Sequence changes in a minibinder for a WXG100 family protein

The target is a WXG100 family type VII secretion target from Bacillota.

Target sequence: MAGTEVLTGRLIDVAKNLEDIIGRYNTTVNKVYQIGGEIDAMWDGPASNKFVSILGNDRERFNALAKMLNAYVETLRRDAAIYAKAESDALDILNTNKIR

Starting binder (85 residues): DIEEALEIIARRHERIIRREKRFSKRIKKAIKRRDSSPESQEKIQMLLKKMLTALQQSEASIEEILEEFLEILKERRRRRRRRRR

Every structure and outcome described here is a computational prediction, not a measurement.

(1) The starting binder is the initial parent, and the first mutant carries R12Y in helix 1 and M51I, S61F and E68I in helix 2. In the parent, R12 touches target L65, M51 meets target V32, I35 and F51, and S61 lies against target Y25. E68 contacts target L18 and hydrogen-bonds to target N17. The mutant ranks far worse. It has no reliable placement on the target, so the loss cannot be traced to one change.

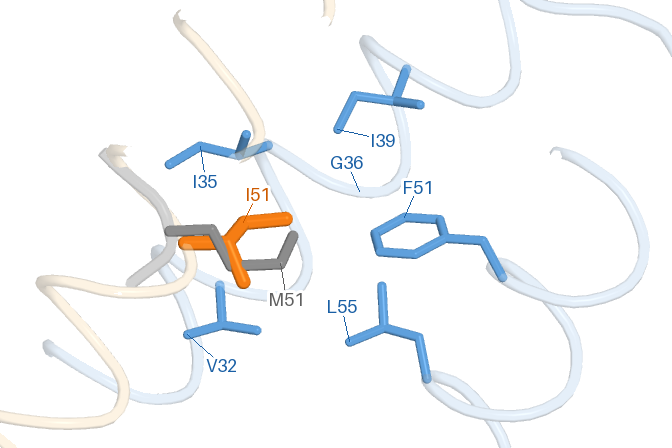
M51I beside target V32, I35 and F51, with the old side chain gray, the new one orange and target residues blue. Each close-up shows one of several predicted models, with close polar atoms joined by dashes; the discussion ignores those that don't recur across predictions.

(2) I17E and I27V alter helix 1, where I17 contacts target F62 and I27 contacts target W43 and F51. Predicted affinity decreases sharply. The binder docks differently, with E17 near target D58 and salt-bridged to target R61, and V27 against target M68 and L69. Adding charge at one aromatic contact and shortening another may undermine the original arrangement.

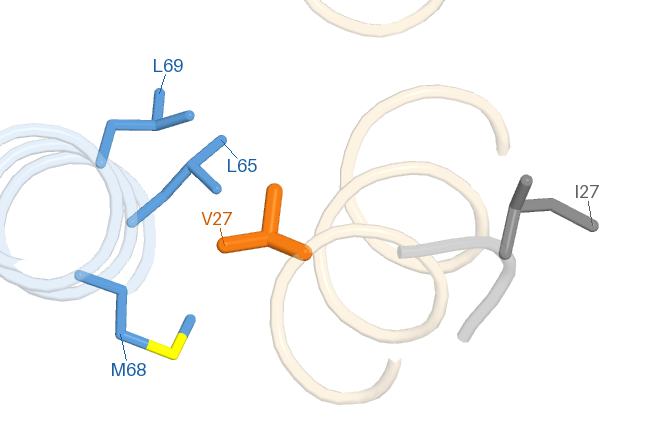
I27V with target L65, M68 and L69, the parent superimposed on the mutant.

(3) This mutant combines E20G, L48V, E64R and E68L. E20 in helix 1 lies against target D58. In helix 2, L48 touches target I39, E64 touches target I21 and salt-bridges to target R24, and E68 contacts target N17 and L18. Computed binding goes down steeply. No dependable pose emerges, although a helix-weakening glycine and an arginine facing target R24 are both plausible liabilities.

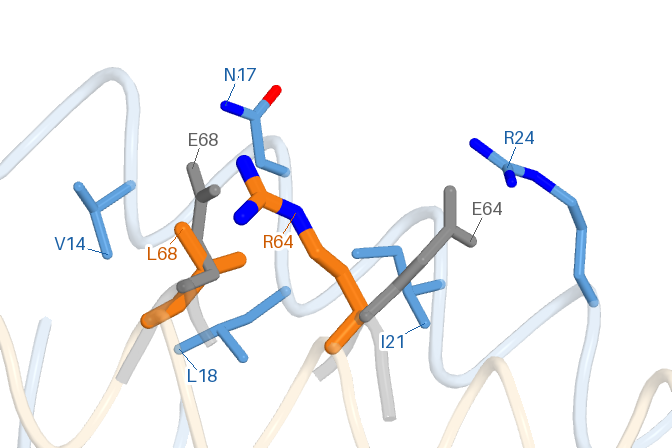
E68L and E64R with target N17, L18, I21 and R24.

(4) I27M in helix 1 joins A54Y, Q57E and R76E in helix 2. I27 rests on target W43 and F51, A54 and Q57 only graze the area around target T28 and K31, and R76 salt-bridges to target D79. The mutant ranks better and becomes the parent. M27 adds contacts with target A47 and S48, and Y54 lies against target T28, K31 and I35. E57 stays peripheral, while E76 hydrogen-bonds to target Y83 but sits near the like-charged target D79. The flexible methionine and larger tyrosine probably fill spare room, though neither is tested alone.

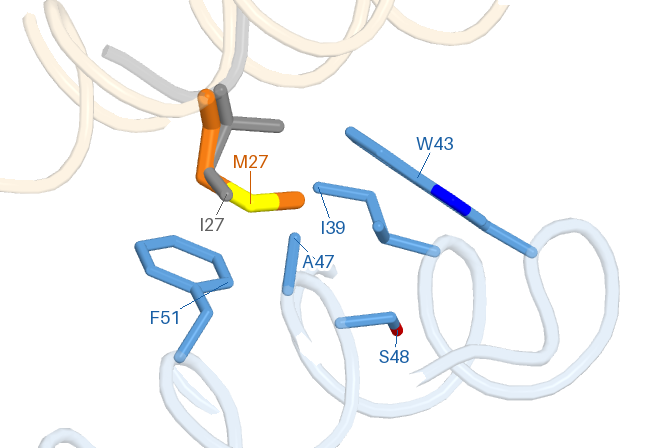
I27M with target W43, A47, S48 and F51.

(5) R12F and E76V replace the helix 1 arginine touching target L65 and the helix 2 glutamate bonded to target Y83. The pair is predicted to be strongly deleterious. The binder's position becomes uncertain, leaving no contacts to explain the result. As in mutant 1, an aromatic residue replaces R12, a possible common cause.

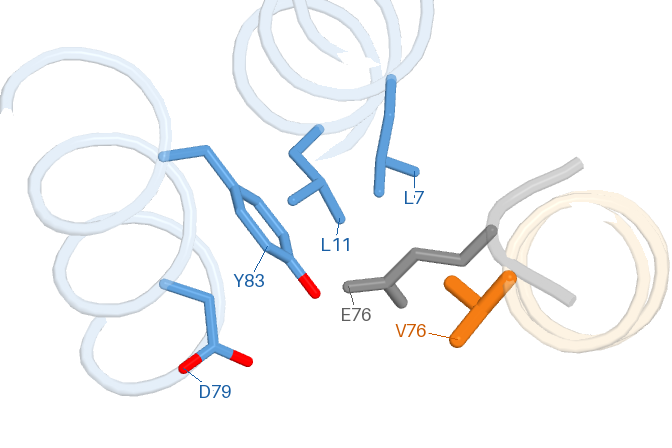
E76V with target D79 and Y83.

(6) I17M and L55M alter one hydrophobic contact in each helix, I17 with target F62 and L55 with target V32. Predicted affinity decreases greatly. In a different pose, M17 meets target D58 and M55 meets target Y25. Both residues remain nonpolar, which suggests that shape matters at one or both sites.

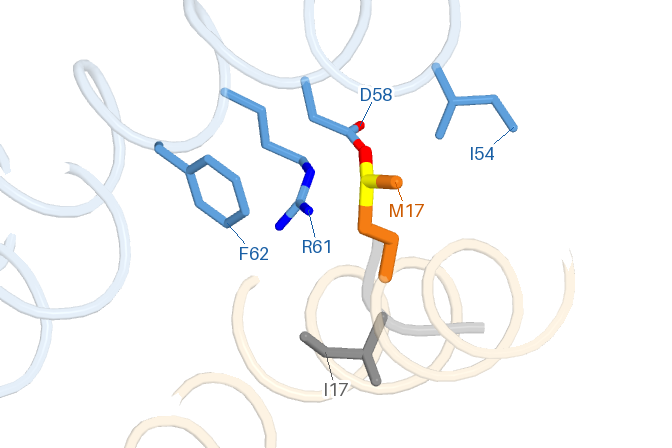
I17M with target I54, D58, R61 and F62.

(7) I65L, I72L, R79Y and R80E all fall in helix 2. I65 contacts target L18, I21, I22 and L69, and I72 contacts target R10, L11, V14 and L76. R79 touches target L7 and hydrogen-bonds to the backbone of target G3, while R80 brushes target Y83. This mutant ranks much worse. The binder relocates, and none of the new residues keeps a stable contact. Leucine may fit the two isoleucine sites poorly, but the changes are not separated.

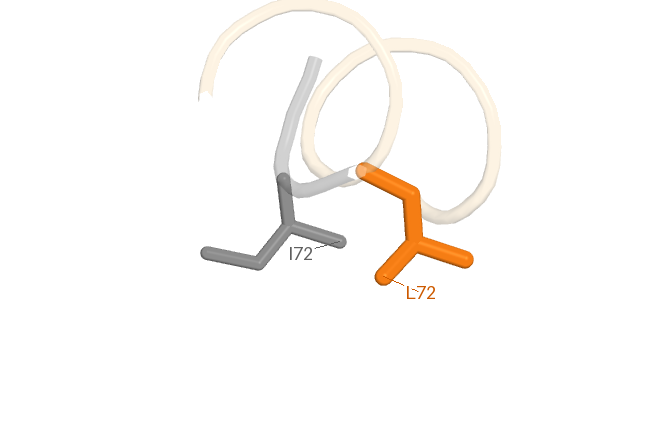
I72L, with the parent superimposed on the mutant.

(8) I2D replaces a helix 1 contact with target Y72, and E57Q restores the starting residue at a helix 2 site that grazes target T28. Computed binding goes down markedly. The pose shifts, neither new residue holds a contact, and binder A5 and I9 lose target Y72 and L69, respectively. Aspartate, a poor partner for an aromatic face, probably loosens this end of helix 1.

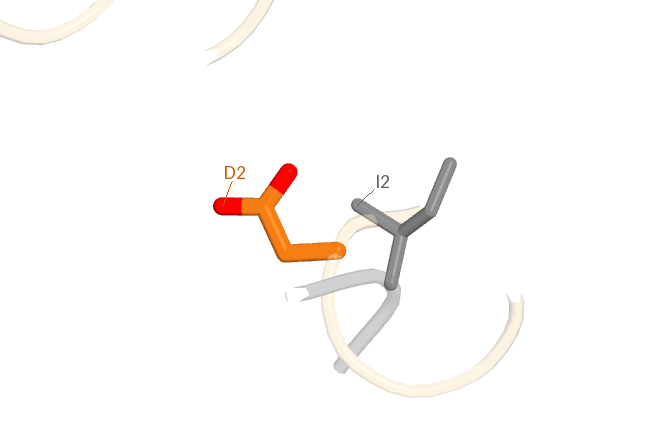
I2D, with the parent superimposed on the mutant.

(9) A5M and R83H lie near opposite ends of the binder, where A5 touches target Y72 and R83 hydrogen-bonds to target T4. The mutant ranks worse. M5 retains target Y72, which binder L6 now also reaches, but H83 has no lasting partner. Losing the hydrogen bond may outweigh the added packing, or methionine may be too bulky.

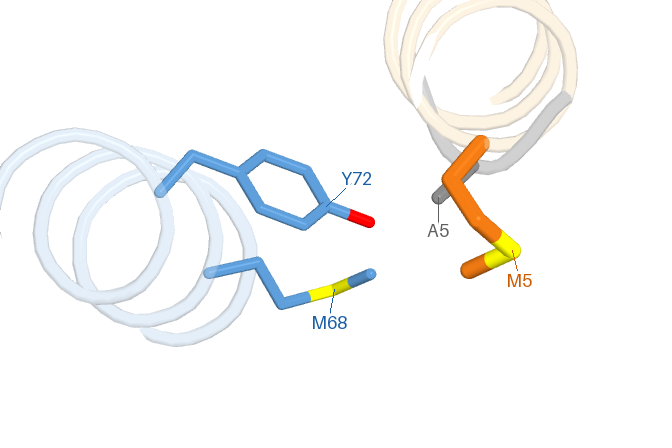
A5M with target M68 and Y72.

(10) R12A and R19L in helix 1 accompany F69Y and R83K in helix 2. R12 touches target L65, and R19 touches target I54 and salt-bridges to target D58. F69 sits among target L18, Y72, V73 and L76, and R83 bonds to target T4. A large decrease in predicted affinity follows. The pose is unresolved, but removing a salt bridge and placing a hydroxyl in a hydrophobic patch could both contribute.

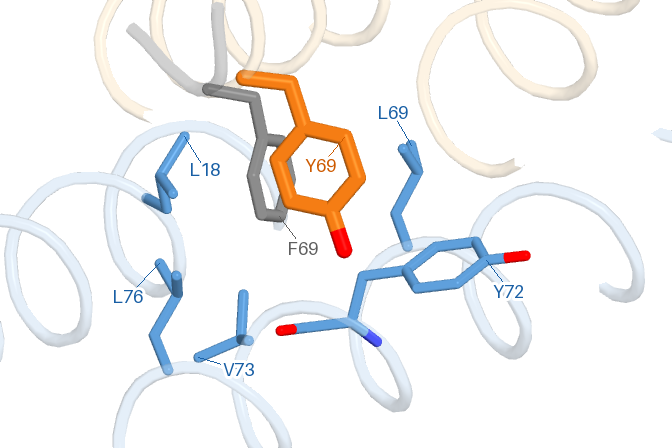
F69Y with target L18, Y72, V73 and L76, the mutant superimposed on the parent's pose.

(11) This mutant carries I16N, E20K and M27F in helix 1 and L47Y in helix 2. I16 contacts target D58, R61 and F62, and E20 touches target L55 and D58 and hydrogen-bonds to target Y33. M27 lies by target W43 and F51, and L47 meets target I35, E38 and I39. The set is predicted to be highly deleterious. In a new pose, K20 salt-bridges to target D58, F27 moves to target M68 and Y72, and N16 and Y47 disengage. Disturbing three hydrophobic sites probably costs more than the salt bridge returns.

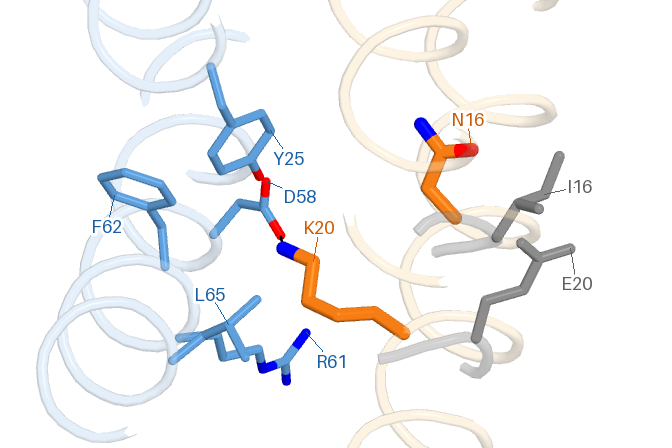
E20K and I16N with target D58, R61, F62 and L65, the parent superimposed on the mutant.

(12) R19K in helix 1 is combined with E64I, E75P and R79Q in helix 2. R19, E64 and E75 salt-bridge to target D58, R24 and R10, respectively, and R79 contacts target G3 and L7. Computed binding is essentially unchanged, and the parent is kept. The binder docks differently, with no persistent contact from any new residue. The contacts do not explain the tie, which says little about whether the original pose needs these salt bridges.

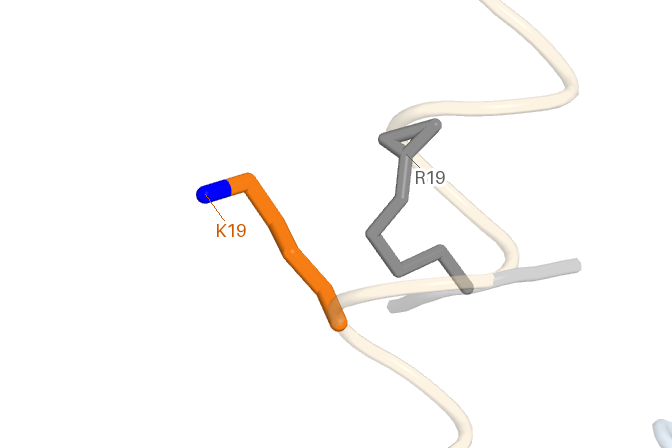
R19K, with the parent superimposed on the mutant.

(13) F23Q replaces a helix 1 residue touching target F51 and I54, and R79F replaces the helix 2 residue contacting target G3 and L7. Predicted affinity increases, and this mutant becomes the parent. Q23 keeps both partners, while F79 gives up the backbone hydrogen bond and lies against target T4, L7 and Y83. Binder E20 loses its bond to target Y33. The broader packing of F79 may explain the gain, but it is not isolated, and the similar tyrosine makes no stable contact in mutant 7.

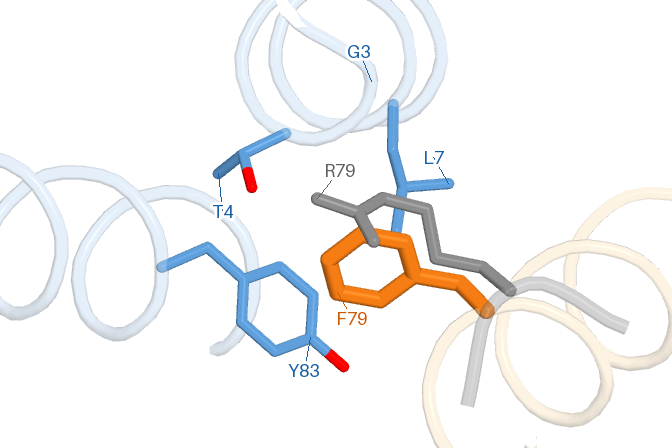
R79F with target G3, T4, L7 and Y83.

(14) A5M and E20H in helix 1 join I62Y and I72E in helix 2. A5 touches target Y72, E20 touches target L55 and D58, I62 meets target Y25, and I72 contacts target R10, L11, V14 and L76. The mutant ranks far worse. M5 keeps its partner, H20 adds target Y33 and F62, and Y62 switches to target L69. E72 salt-bridges to target R10 but loses target L11, while binder I65 and F69 lose target L18 and L76, respectively. Added bulk and a charge among nonpolar residues probably disrupt helix 2 packing.

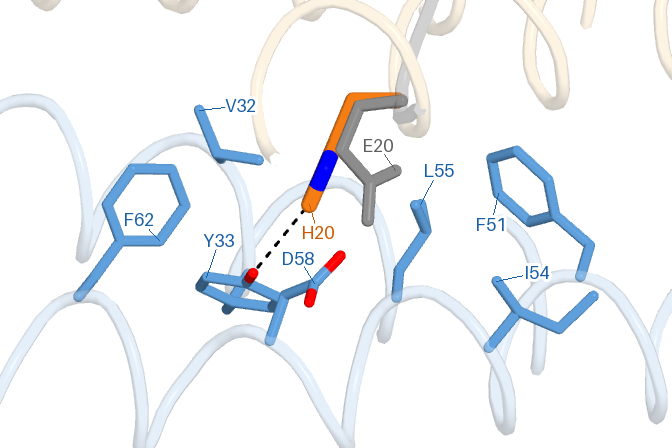
E20H with target Y33, L55, D58 and F62.

(15) K50R and E68K alter helix 2, where K50 touches target I35 and E68 contacts target V14 and L18 and hydrogen-bonds to target N17. The pair is predicted to be neutral, and the parent stays. R50 only skims target I35, K68 rests against target N17 and I21, and binder F79 gains target G3. Position 68 appears to tolerate either charge, perhaps because no nearby partner is charged.

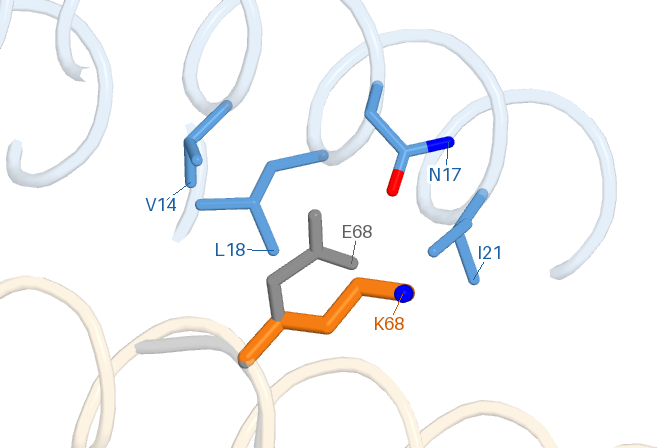
E68K with target V14, N17, L18 and I21.

(16) M27Q in helix 1 accompanies M51L, E64L and E71L in helix 2. M27 contacts target W43, A47, S48 and F51, and M51 contacts target V32, I35 and F51. E64 touches target I21 and salt-bridges to target R24, while E71 grazes target R10. Computed binding goes down. Q27 loses target A47 and S48, L51 loses target F51, L64 keeps only target I21, and L71 remains marginal. Thinner packing and the missing salt bridge are likely causes.

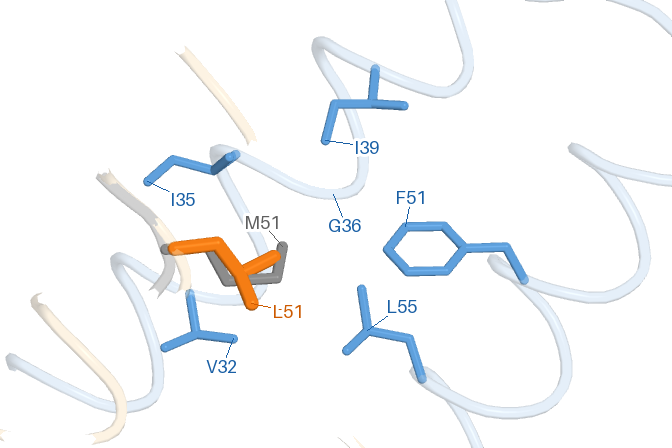
M51L with target V32, I35 and F51.

(17) E20R changes the helix 1 residue beside target L55 and D58, and K50R changes the helix 2 contact with target I35. Predicted affinity decreases sharply, so the parent is retained. R20 touches target I54 and L55 and salt-bridges to target D58, while R50 again skims target I35. Because K50R is tolerated in mutant 15, E20R is the likelier cause, although its seemingly favorable contacts do not explain the loss.

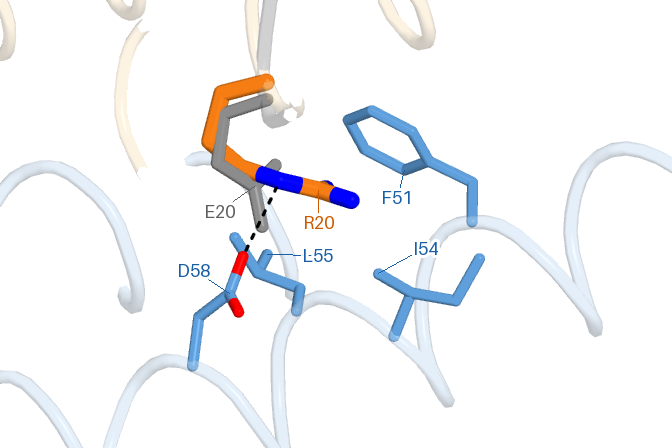
E20R with target F51, I54, L55 and D58.

Mutant 13 is the best design overall. It ranks better than the start, has a confidently predicted interface, and carries F23Q, I27M, A54Y, Q57E, R76E and R79F.

Final binder: DIEEALEIIARRHERIIRREKRQSKRMKKAIKRRDSSPESQEKIQMLLKKMLTYLQESEASIEEILEEFLEILKEERRFRRRRRR

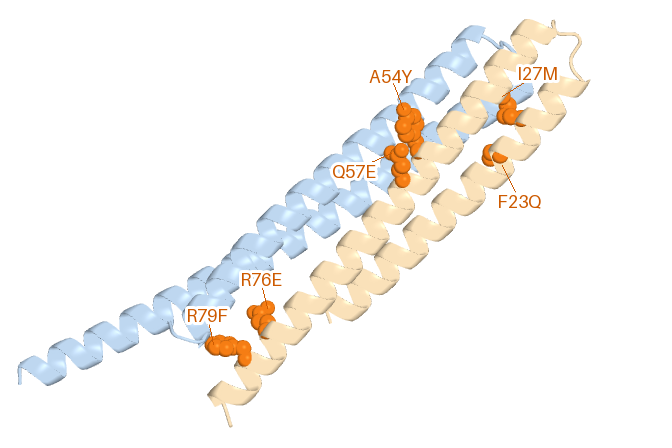
The final complex, with the target pale blue, the binder pale orange and side chains that differ from the start as orange spheres.

The predictions favor two helices presenting a long, largely hydrophobic face to this target. In helix 1, aliphatic I2, I9, I16 and I17 cover the surface from target Y72 to F62, and flexible M27 fits beside target W43 and F51. In helix 2, L47, M51, Y54 and L55 cover target T28 to I39, while I65, F69 and I72 meet the nonpolar patch around target V14, L18 and L76. Aromatic F79 adds contact with target L7 and Y83. Binder R19, E64, E75 and R83 supply polar contacts to target D58, R24, R10 and T4, respectively.

The predictions disfavor charge at hydrophobic positions 2, 17 and 72, and even conservative swaps along the hydrophobic face appear risky. Every mutant that replaces R12 or E20 ranks far worse, so both are best kept, despite the like charge of target D58 beside E20. Because all changes occur in combination, these preferences for individual positions remain inferences.